Substitutions in a Helical Minibinder Directed at an HxlR Family Regulator

The target, a bacterial HxlR family transcriptional regulator, has the sequence: MRRKRLCEDPCPIARSLDVIGDWWSLLIVREALHGTCRFSDFQQRLGLARNILSARLRKLVEQGVLETRPSAERSDHNEYHLTAKGRGLEPVLRALYAWGKENLFAAETASAA

The starting design, a 76-residue minibinder, has the sequence: SEEEELLENFLRARIKEMKEEKKNGEADEETFAFYLIAPALAQVFAERNGLMDDFKKYKKEFTESLRDFARAVESQ

Co-folded model of the target and the binder:
Amino acid sequence: MRRKRLCEDPCPIARSLDVIGDWWSLLIVREALHGTCRFSDFQQRLGLARNILSARLRKLVEQGVLETRPSAERSDHNEYHLTAKGRGLEPVLRALYAWGKENLFAAETASAA
Amino acid sequence: SEEEELLENFLRARIKEMKEEKKNGEADEETFAFYLIAPALAQVFAERNGLMDDFKKYKKEFTESLRDFARAVESQ
């Protein structure tokens, strides 16, 4: 598949797109930037089915965007925290917000000449 | 430069893919997310490499292709 080959692409932009080019990856990062760290809190805020959220969090940990930390109160619970690499996605979120605001929500009056 | 070529090739490839997938009836919400995120990544790359003028050159064409793609997703 064309998109799946991006993990082999020498272009760093293409490789990044392969990692985060889905609906949920950047929304998870956004919630983590705002301090969300527990699985149940991610689930509550995003409304994602458990199996979908679990798979996305696992992928983000494997890709070095998140890291797991055991909860101090409950050893059977993990917390998910942004790495330095993961915090570097904040500018991407800002760019995505600007694109959406400019091109999807403001179409009624803001046609740029 | 090598960075300029990477940026241009990346954006052109995504535009070409969107047009082909729209023509083939393959536009869907997951693919839309992929193409919505792509220019945000490219913009950050361009900012870091002093290529914002080059990025802006492709921005209009990409935006038009993305809006056409979105319409195809909604109609399918």
């Amino acid at each position: 598949m064309r998109r799946k080959r991006l993990c082999e692409d020498p272009c760093p932009i293409a490789r990044s797109l392969d990692v985060i080019g889905d609906w949920w990856s950047l929304l998870i990062v956004r919630e983590a930037l705002h301090g969300t760290c527990r699985f149940s809190d991610f689930q509550q805020r995003l409304g994602l089915a458990r199996n979908i959220l679990s798979a996305r969090l696992r992928k983000l940990v494997e890709q070095g965007v998140l890291e797991t930390r055991p909860s101090a109160e409950r050893s059977d619970h993990n917390e998910y925290h942004l790495t330095a690499k993961g915090r570097g996605l904040e500018p991407v979120l800002r760019a995505l917000y600007a694109w959406g605001k400019e091109n999807l929500f403001a179409a009624e009056t803001a046609s740029a000449a | 430069s090598e960075e300029e070529e990477l940026l241009e090739n990346f954006l052109r490839a995504r535009i070409k893919e969107m047009k082909e997938e729209k023509k083939n009836g393959e536009a869907d919400e997951e693919t839309f997310a992929f193409y919505l995120i792509a220019p945000a990544l490219a913009q950050v790359f361009a900012e870091r490499n002093g290529l914002m003028d080059d990025f802006k050159k492709y921005k209009k064409e990409f935006t038009e292709s993305l809006r056409d793609f979105a319409r195809a997703v909604e109609s399918q």

The site is a largely nonpolar surface that includes target Ile13, Leu17, Ile20, Val92, Leu96 and Trp99, bordered by loops. The binder's second helix lies across it, with the first helix near target Cys11 and the third near target Trp99. All structures and binding effects described here are computational predictions, not experimental findings.

The first trial changes glutamine 43 to tryptophan and phenylalanine 45 to leucine. Binder Gln43 hydrogen-bonds to target Trp99, and Phe45 rests on target Ile13. Predicted binding deteriorates sharply versus the running best, here the starting design. No reliable pose emerges, so added bulk at 43 and the loss of the ring at 45 both remain possible causes.

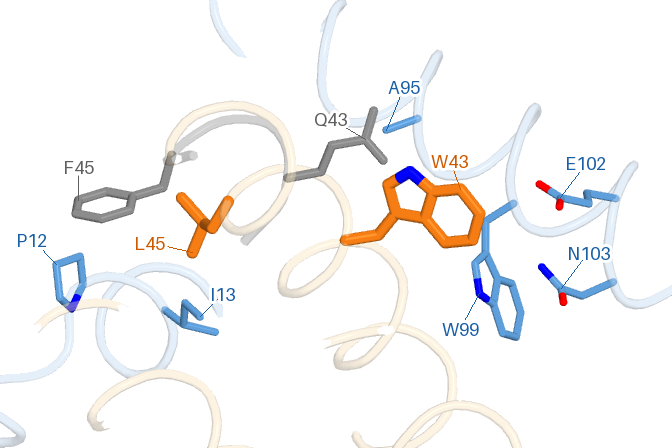
Glutamine 43 to tryptophan and phenylalanine 45 to leucine near target Ile13 and Trp99, with old side chains gray, new ones orange and target residues blue. These views use one predicted model apiece and draw its polar contacts as dashes; the text follows the consensus of the predictions, so the two can differ.

The second trial changes phenylalanine 10 to tryptophan and leucine 41 to methionine. Binder Phe10 covers target Cys11, Ile13, Ala14 and Leu17, while Leu41 meets target Ser16, Leu17, Ile20 and Val92. Computed binding comes out much weaker, and the placement is uncertain. Both replacements are hydrophobic, which suggests that shape matters on this patch.

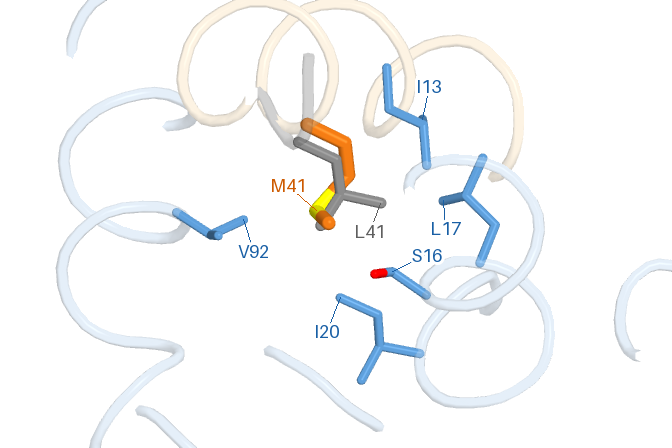
Leucine 41 to methionine among target Ser16, Leu17, Ile20 and Val92.

The third trial changes leucine 6 to isoleucine and valine 44 to serine, residues that lie against target Cys11 and target Pro91 and Val92, respectively. So edited, the binder is predicted to bind far less strongly, with no dependable pose. Serine may cover the nonpolar surface poorly, and isoleucine's branch near the backbone may also fit badly.

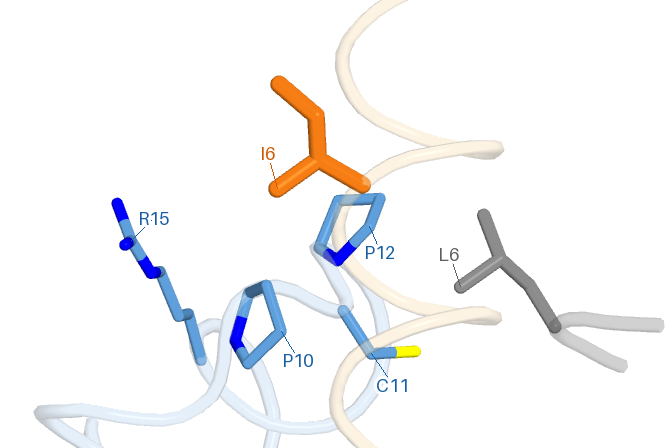
Leucine 6 to isoleucine, overlaid on the earlier pose, near target Pro10, Cys11 and Pro12.

The fourth trial changes alanine 33 to leucine, lysine 59 to leucine and phenylalanine 62 to methionine. Binder Ala33 sits against target Asp22 and Trp23. Lys59 lies on target Trp99 and pairs with target Glu102, while Phe62 grazes that tryptophan. The substitutions severely compromise predicted affinity. The pose is unresolved, but crowding at 33 and the lost salt bridge are plausible costs.

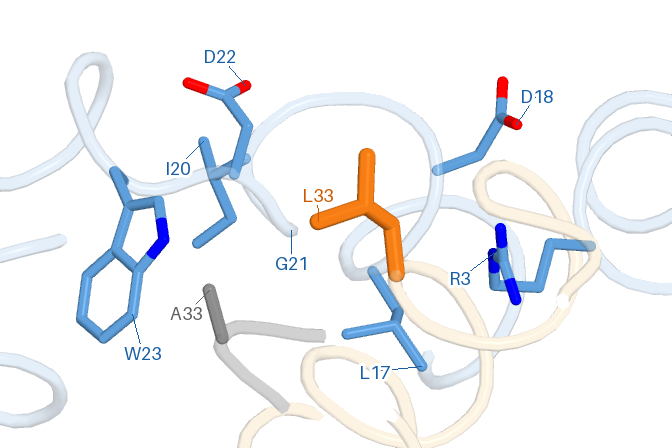
Alanine 33 to leucine, overlaid on the earlier pose, beside target Gly21, Asp22 and Trp23.

The fifth trial changes isoleucine 37 to aspartate and phenylalanine 62 to tyrosine. Binder Ile37 nestles among target Leu17, Ile20, Gly21, Asp22, Leu26 and Leu96, whereas Phe62 only skims target Trp99. This binder is expected to bind less avidly than the running best. Although no pose is trustworthy, burying a carboxylate among nonpolar groups and beside another aspartate seems the likelier penalty.

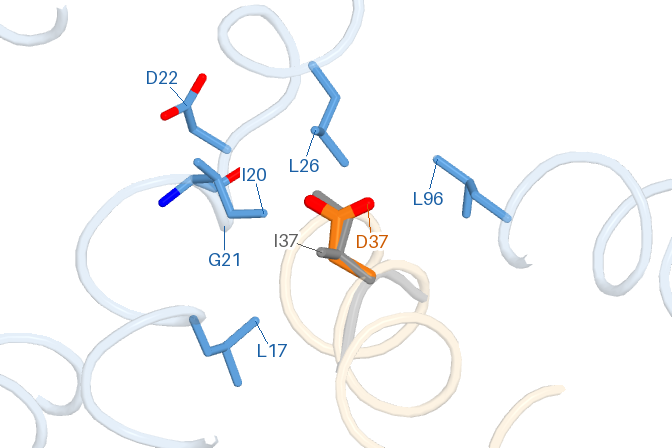
Isoleucine 37 to aspartate among target Leu17, Ile20, Asp22, Leu26 and Leu96.

The sixth trial changes phenylalanine 32 to leucine, leucine 41 to histidine and phenylalanine 55 to methionine. The phenylalanines contact target Trp23 and Trp99, respectively, and Leu41 occupies the patch around target Leu17. The variant is predicted to bind far less tightly and has no settled pose. A second setback involving position 41 hints at a preference for leucine, though neither trial isolates it.

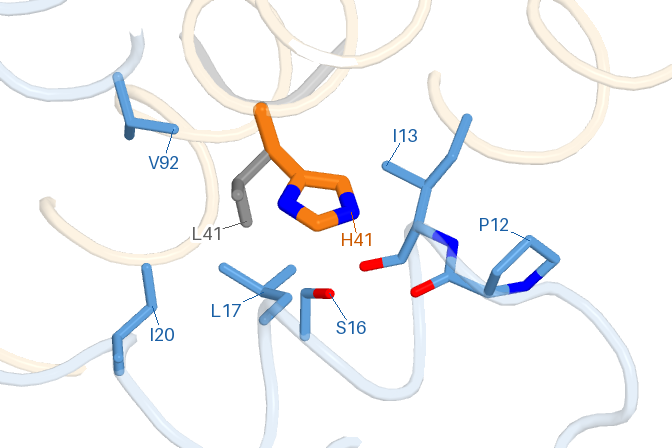
Leucine 41 to histidine, overlaid on the earlier pose, among target Leu17, Ile20 and Val92.

The seventh trial changes threonine 31 to aspartate and serine 65 to threonine. Binder Thr31 brushes target Arg3, and Ser65 has no lasting target contact. Predicted binding improves, and both substitutions enter the running best. Asp31 forms a salt bridge with target Arg3 while Thr65 still makes no steady contact, so charge pairing is the more probable explanation.

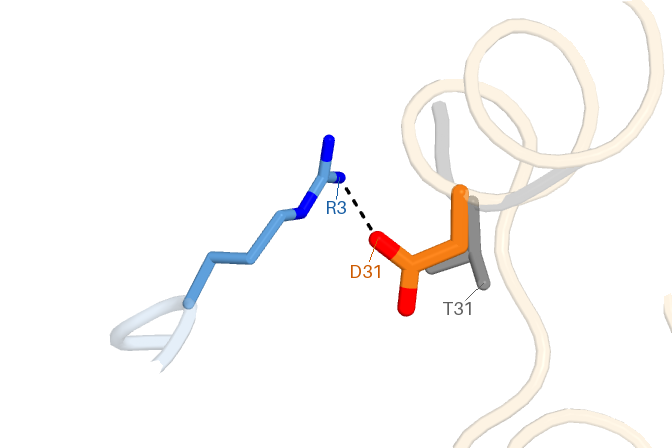
Threonine 31 to aspartate beside target Arg3.

The eighth trial changes leucine 6 to tyrosine and phenylalanine 34 to proline. Binder Leu6 touches target Cys11, and Phe34 spans target Arg3, Leu6, Leu17 and Gly21. Modelled binding comes out much weaker than for the running best. With no credible pose, the contacts cannot explain why this sequence fails to accommodate the pair.

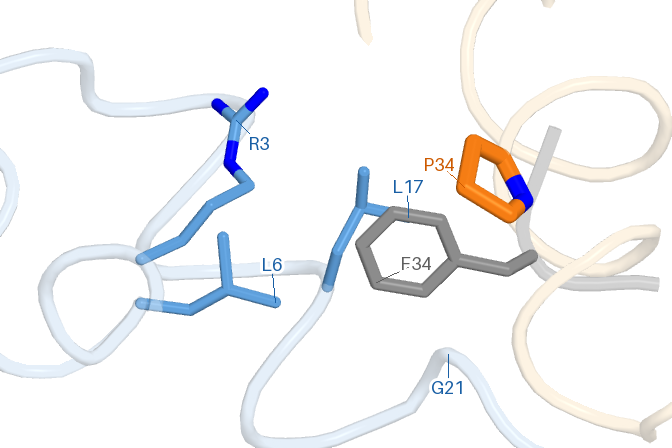
Phenylalanine 34 to proline near target Arg3, Leu6, Leu17 and Gly21.

The ninth trial changes alanine 42 to isoleucine and arginine 48 to isoleucine. Binder Ala42 lightly touches target Ile13, as Arg48 does target Gly88 and Pro91. The edited binder is predicted to bind far less strongly and cannot be placed with confidence. Position 42 may lack room for a larger side chain, although losing the arginine could also matter.

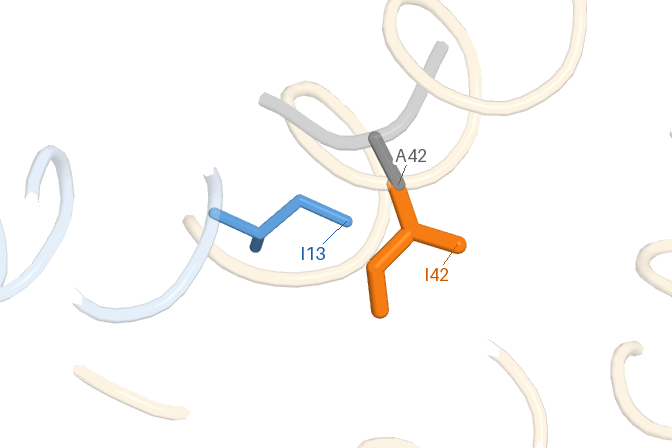
Alanine 42 to isoleucine beside target Ile13.

The tenth trial changes glutamate 30 to aspartate, leucine 36 to alanine and proline 39 to leucine. Binder Glu30 grazes target Arg3, Leu36 rests on target Leu96, and Pro39 on target Trp99. The substitutions boost predicted affinity, and all are carried forward. Asp30 hydrogen-bonds to target Trp23, Ala36 largely withdraws from target Leu96, and Leu39 lies on target Trp99. That tryptophan trades its hydrogen bond with binder Gln43 for one with Thr63 and gains contact with binder Leu66. Removing a mid-helix proline may regularize the helix and improve this packing, but the contributions cannot be separated.

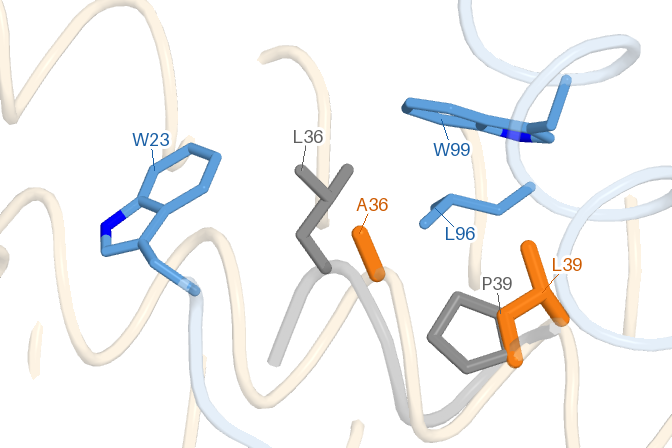
Leucine 36 to alanine and proline 39 to leucine near target Trp23, Leu96 and Trp99.

The eleventh trial again changes leucine 6 to tyrosine and phenylalanine 34 to proline, which still contact target Cys11 and target Arg3, Leu6, Leu17 and Gly21, respectively. This binder is expected to bind more avidly and becomes the running best. Tyr6 spreads over target Pro10, Cys11 and Pro12, and Pro34 meets target Met1 and Gly21. Binder Asp31 and Tyr35 also engage Met1, the aspartate through a hydrogen bond to its backbone, while several contacts with target Trp23 disappear. The reversal from the eighth trial must trace to the changes at 30, 36 and 39. Perhaps the helix tolerates a proline near its start only once Pro39 is gone.

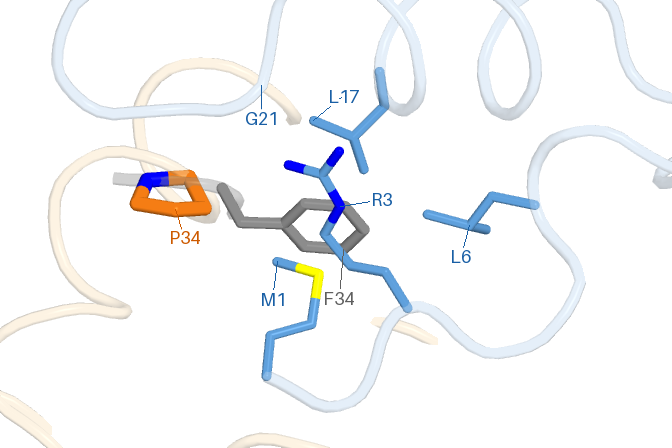
Phenylalanine 34 to proline near target Met1, Leu17 and Gly21.

The twelfth trial changes aspartate 31 to glutamate, leucine 39 to methionine and alanine 42 to arginine. These residues respectively hold target Met1, lie on target Trp99 and skim target Ile13. The variant is predicted to bind far less tightly, without a reliable pose. Every replacement is longer, so any of them might disturb a close fit.

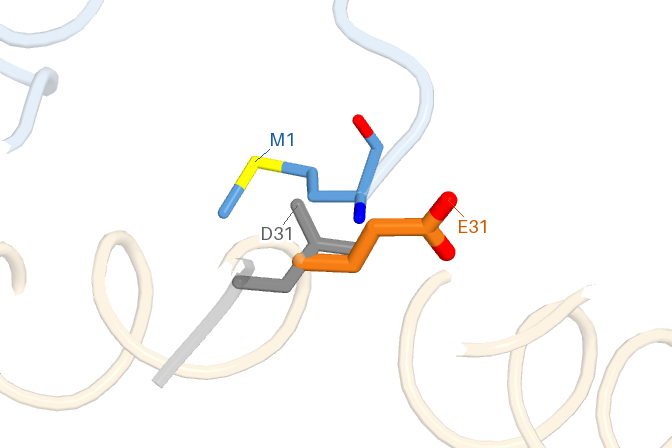
Aspartate 31 to glutamate, overlaid on the earlier pose, beside target Met1.

The thirteenth trial changes alanine 42 to lysine and glutamate 64 to phenylalanine. Binder Ala42 borders target Ile13, and Glu64 has no steady target partner. Computed binding deteriorates steeply, leaving the pose undetermined. Enlargement at 42 is again a suspect, though not a proven cause.

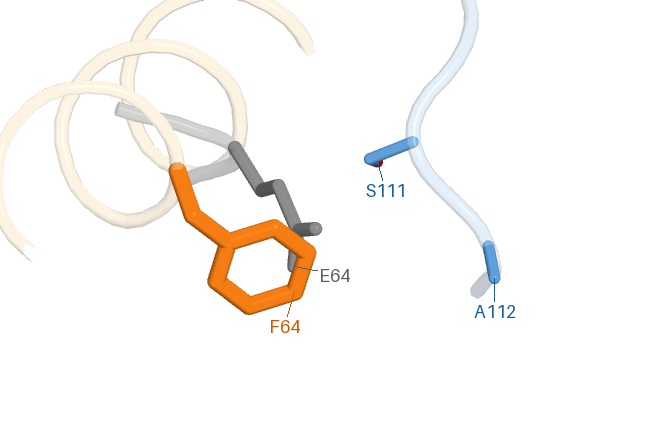
Glutamate 64 to phenylalanine, overlaid on the earlier pose, with target Ser111 and Ala112.

The fourteenth trial changes alanine 42, beside target Ile13, to glutamate, and arginine 71, which has no lasting target contact, to asparagine. Predicted binding comes out much weaker, with no convincing placement. Nonpolar, positive and negative replacements at 42 have now all accompanied large losses. Size therefore seems more important than charge, possibly because this alanine also packs within the binder.

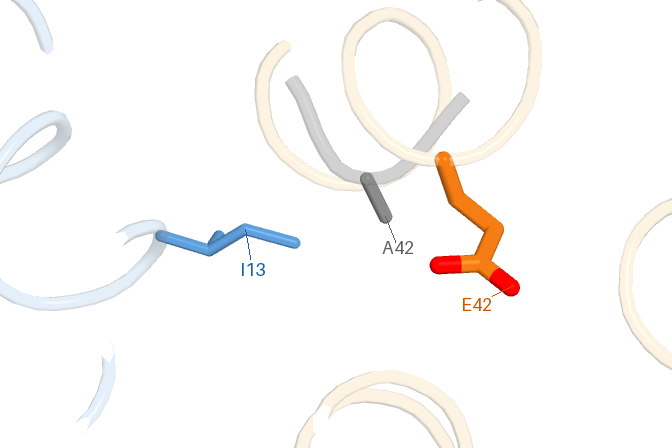
Alanine 42 to glutamate beside target Ile13.

The fifteenth trial changes proline 34 to arginine and glutamate 64 to tyrosine. Binder Pro34 touches target Met1 and Gly21, while Glu64 has no stable partner on the target. The edited binder is predicted to bind about as strongly, and the running best is retained. Arg34 contacts target Leu17 and Gly21 and hydrogen-bonds to the glycine's backbone, but its charge approaches target Arg3, which may offset those gains. Binder Arg67 exchanges a hydrogen bond to target Asn103 for packing on target Trp99. Tyr64 makes no steady contact, and its tolerance here points further toward Lys42 in the thirteenth trial.

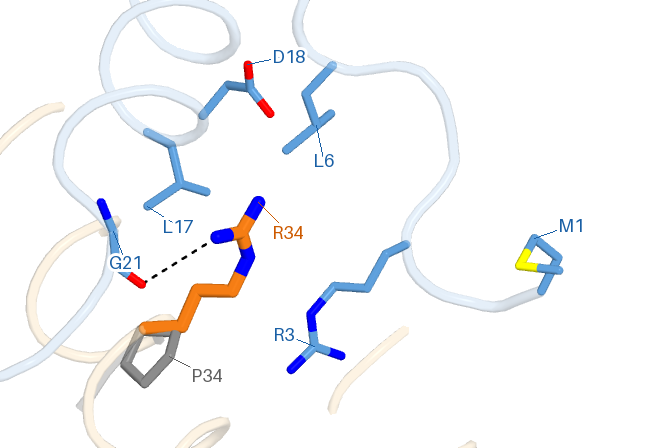
Proline 34 to arginine near target Arg3, Leu17 and Gly21.

The sixteenth trial changes tyrosine 35 to glutamine and alanine 36 to valine. Binder Tyr35 lies against target Met1, and Ala36 only just reaches target Leu96 and Trp99. The substitutions greatly compromise predicted affinity. Val36 packs against both target residues, and binder Ile37 gains target Leu96. However, Gln35 and Asp31 both lose target Met1, and binder Phe32 leaves target Trp99. These losses apparently outweigh the added packing, whether they stem from the missing ring or the bulkier valine.

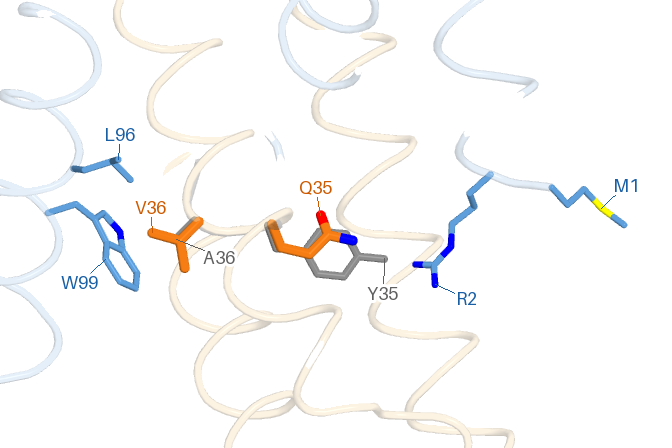
Tyrosine 35 to glutamine and alanine 36 to valine near target Met1, Leu96 and Trp99.

The seventeenth trial changes leucine 39 to alanine and arginine 67 to glutamine. Binder Leu39 rests on target Trp99, and Arg67 hydrogen-bonds to both the backbone and side chain of target Asn103. This binder is expected to bind far less avidly than the running best. Ala39 no longer holds the tryptophan, and Gln67 keeps only the backbone bond. Both shorter side chains give up contacts, and either loss could be responsible.

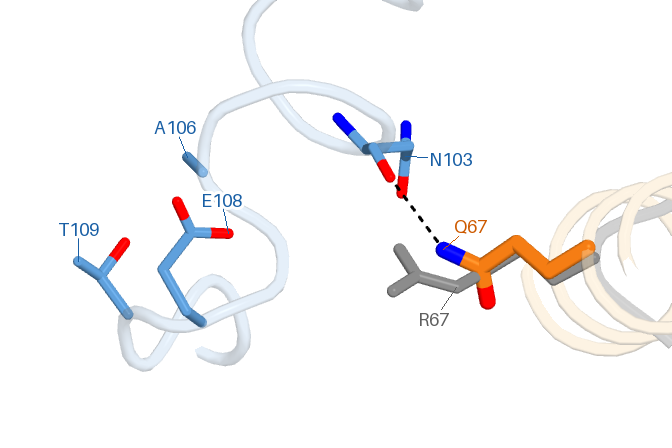
Arginine 67 to glutamine near target Asn103.

The best design overall comes from the eleventh trial. It carries Tyr6, Asp30, Asp31, Pro34, Ala36, Leu39 and Thr65, and is predicted to bind far better than the starting design, with a confidently modelled interface. Its sequence is: SEEEEYLENFLRARIKEMKEEKKNGEADEDDFAPYAIALALAQVFAERNGLMDDFKKYKKEFTETLRDFARAVESQ

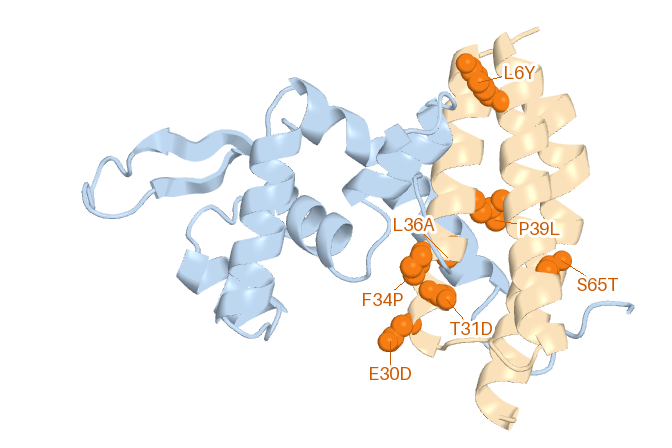
The final complex, with the target pale blue, the binder pale orange and side chains that differ from the start as orange spheres.

The predictions favor a well-fitted nonpolar core, with binder Phe10, Ile37, Leu41, Val44 and Phe45 covering the surface from target Ile13 and Leu17 to Leu26 and Val92. They favor surrounding target Trp99 with binder Phe32, Leu39 and Leu66 and a hydrogen bond from Thr63. At the edges, the preferred binder has Tyr6 over target Pro10 to Pro12, Asp31 and Tyr35 at target Met1, and Arg67 reaching target Asn103. Binder position 34 appears to accept proline or arginine in the final sequence, although Tyr6 with Pro34 is favored only after the changes at 30, 36 and 39. Because substitutions always come in groups, the cautions are inferences: the predictions argue against polar or charged groups at binder positions 37, 41 and 44, against enlarging Ala33 or Ala42, and against trimming the side chains that reach target Met1, Trp99 and Asn103.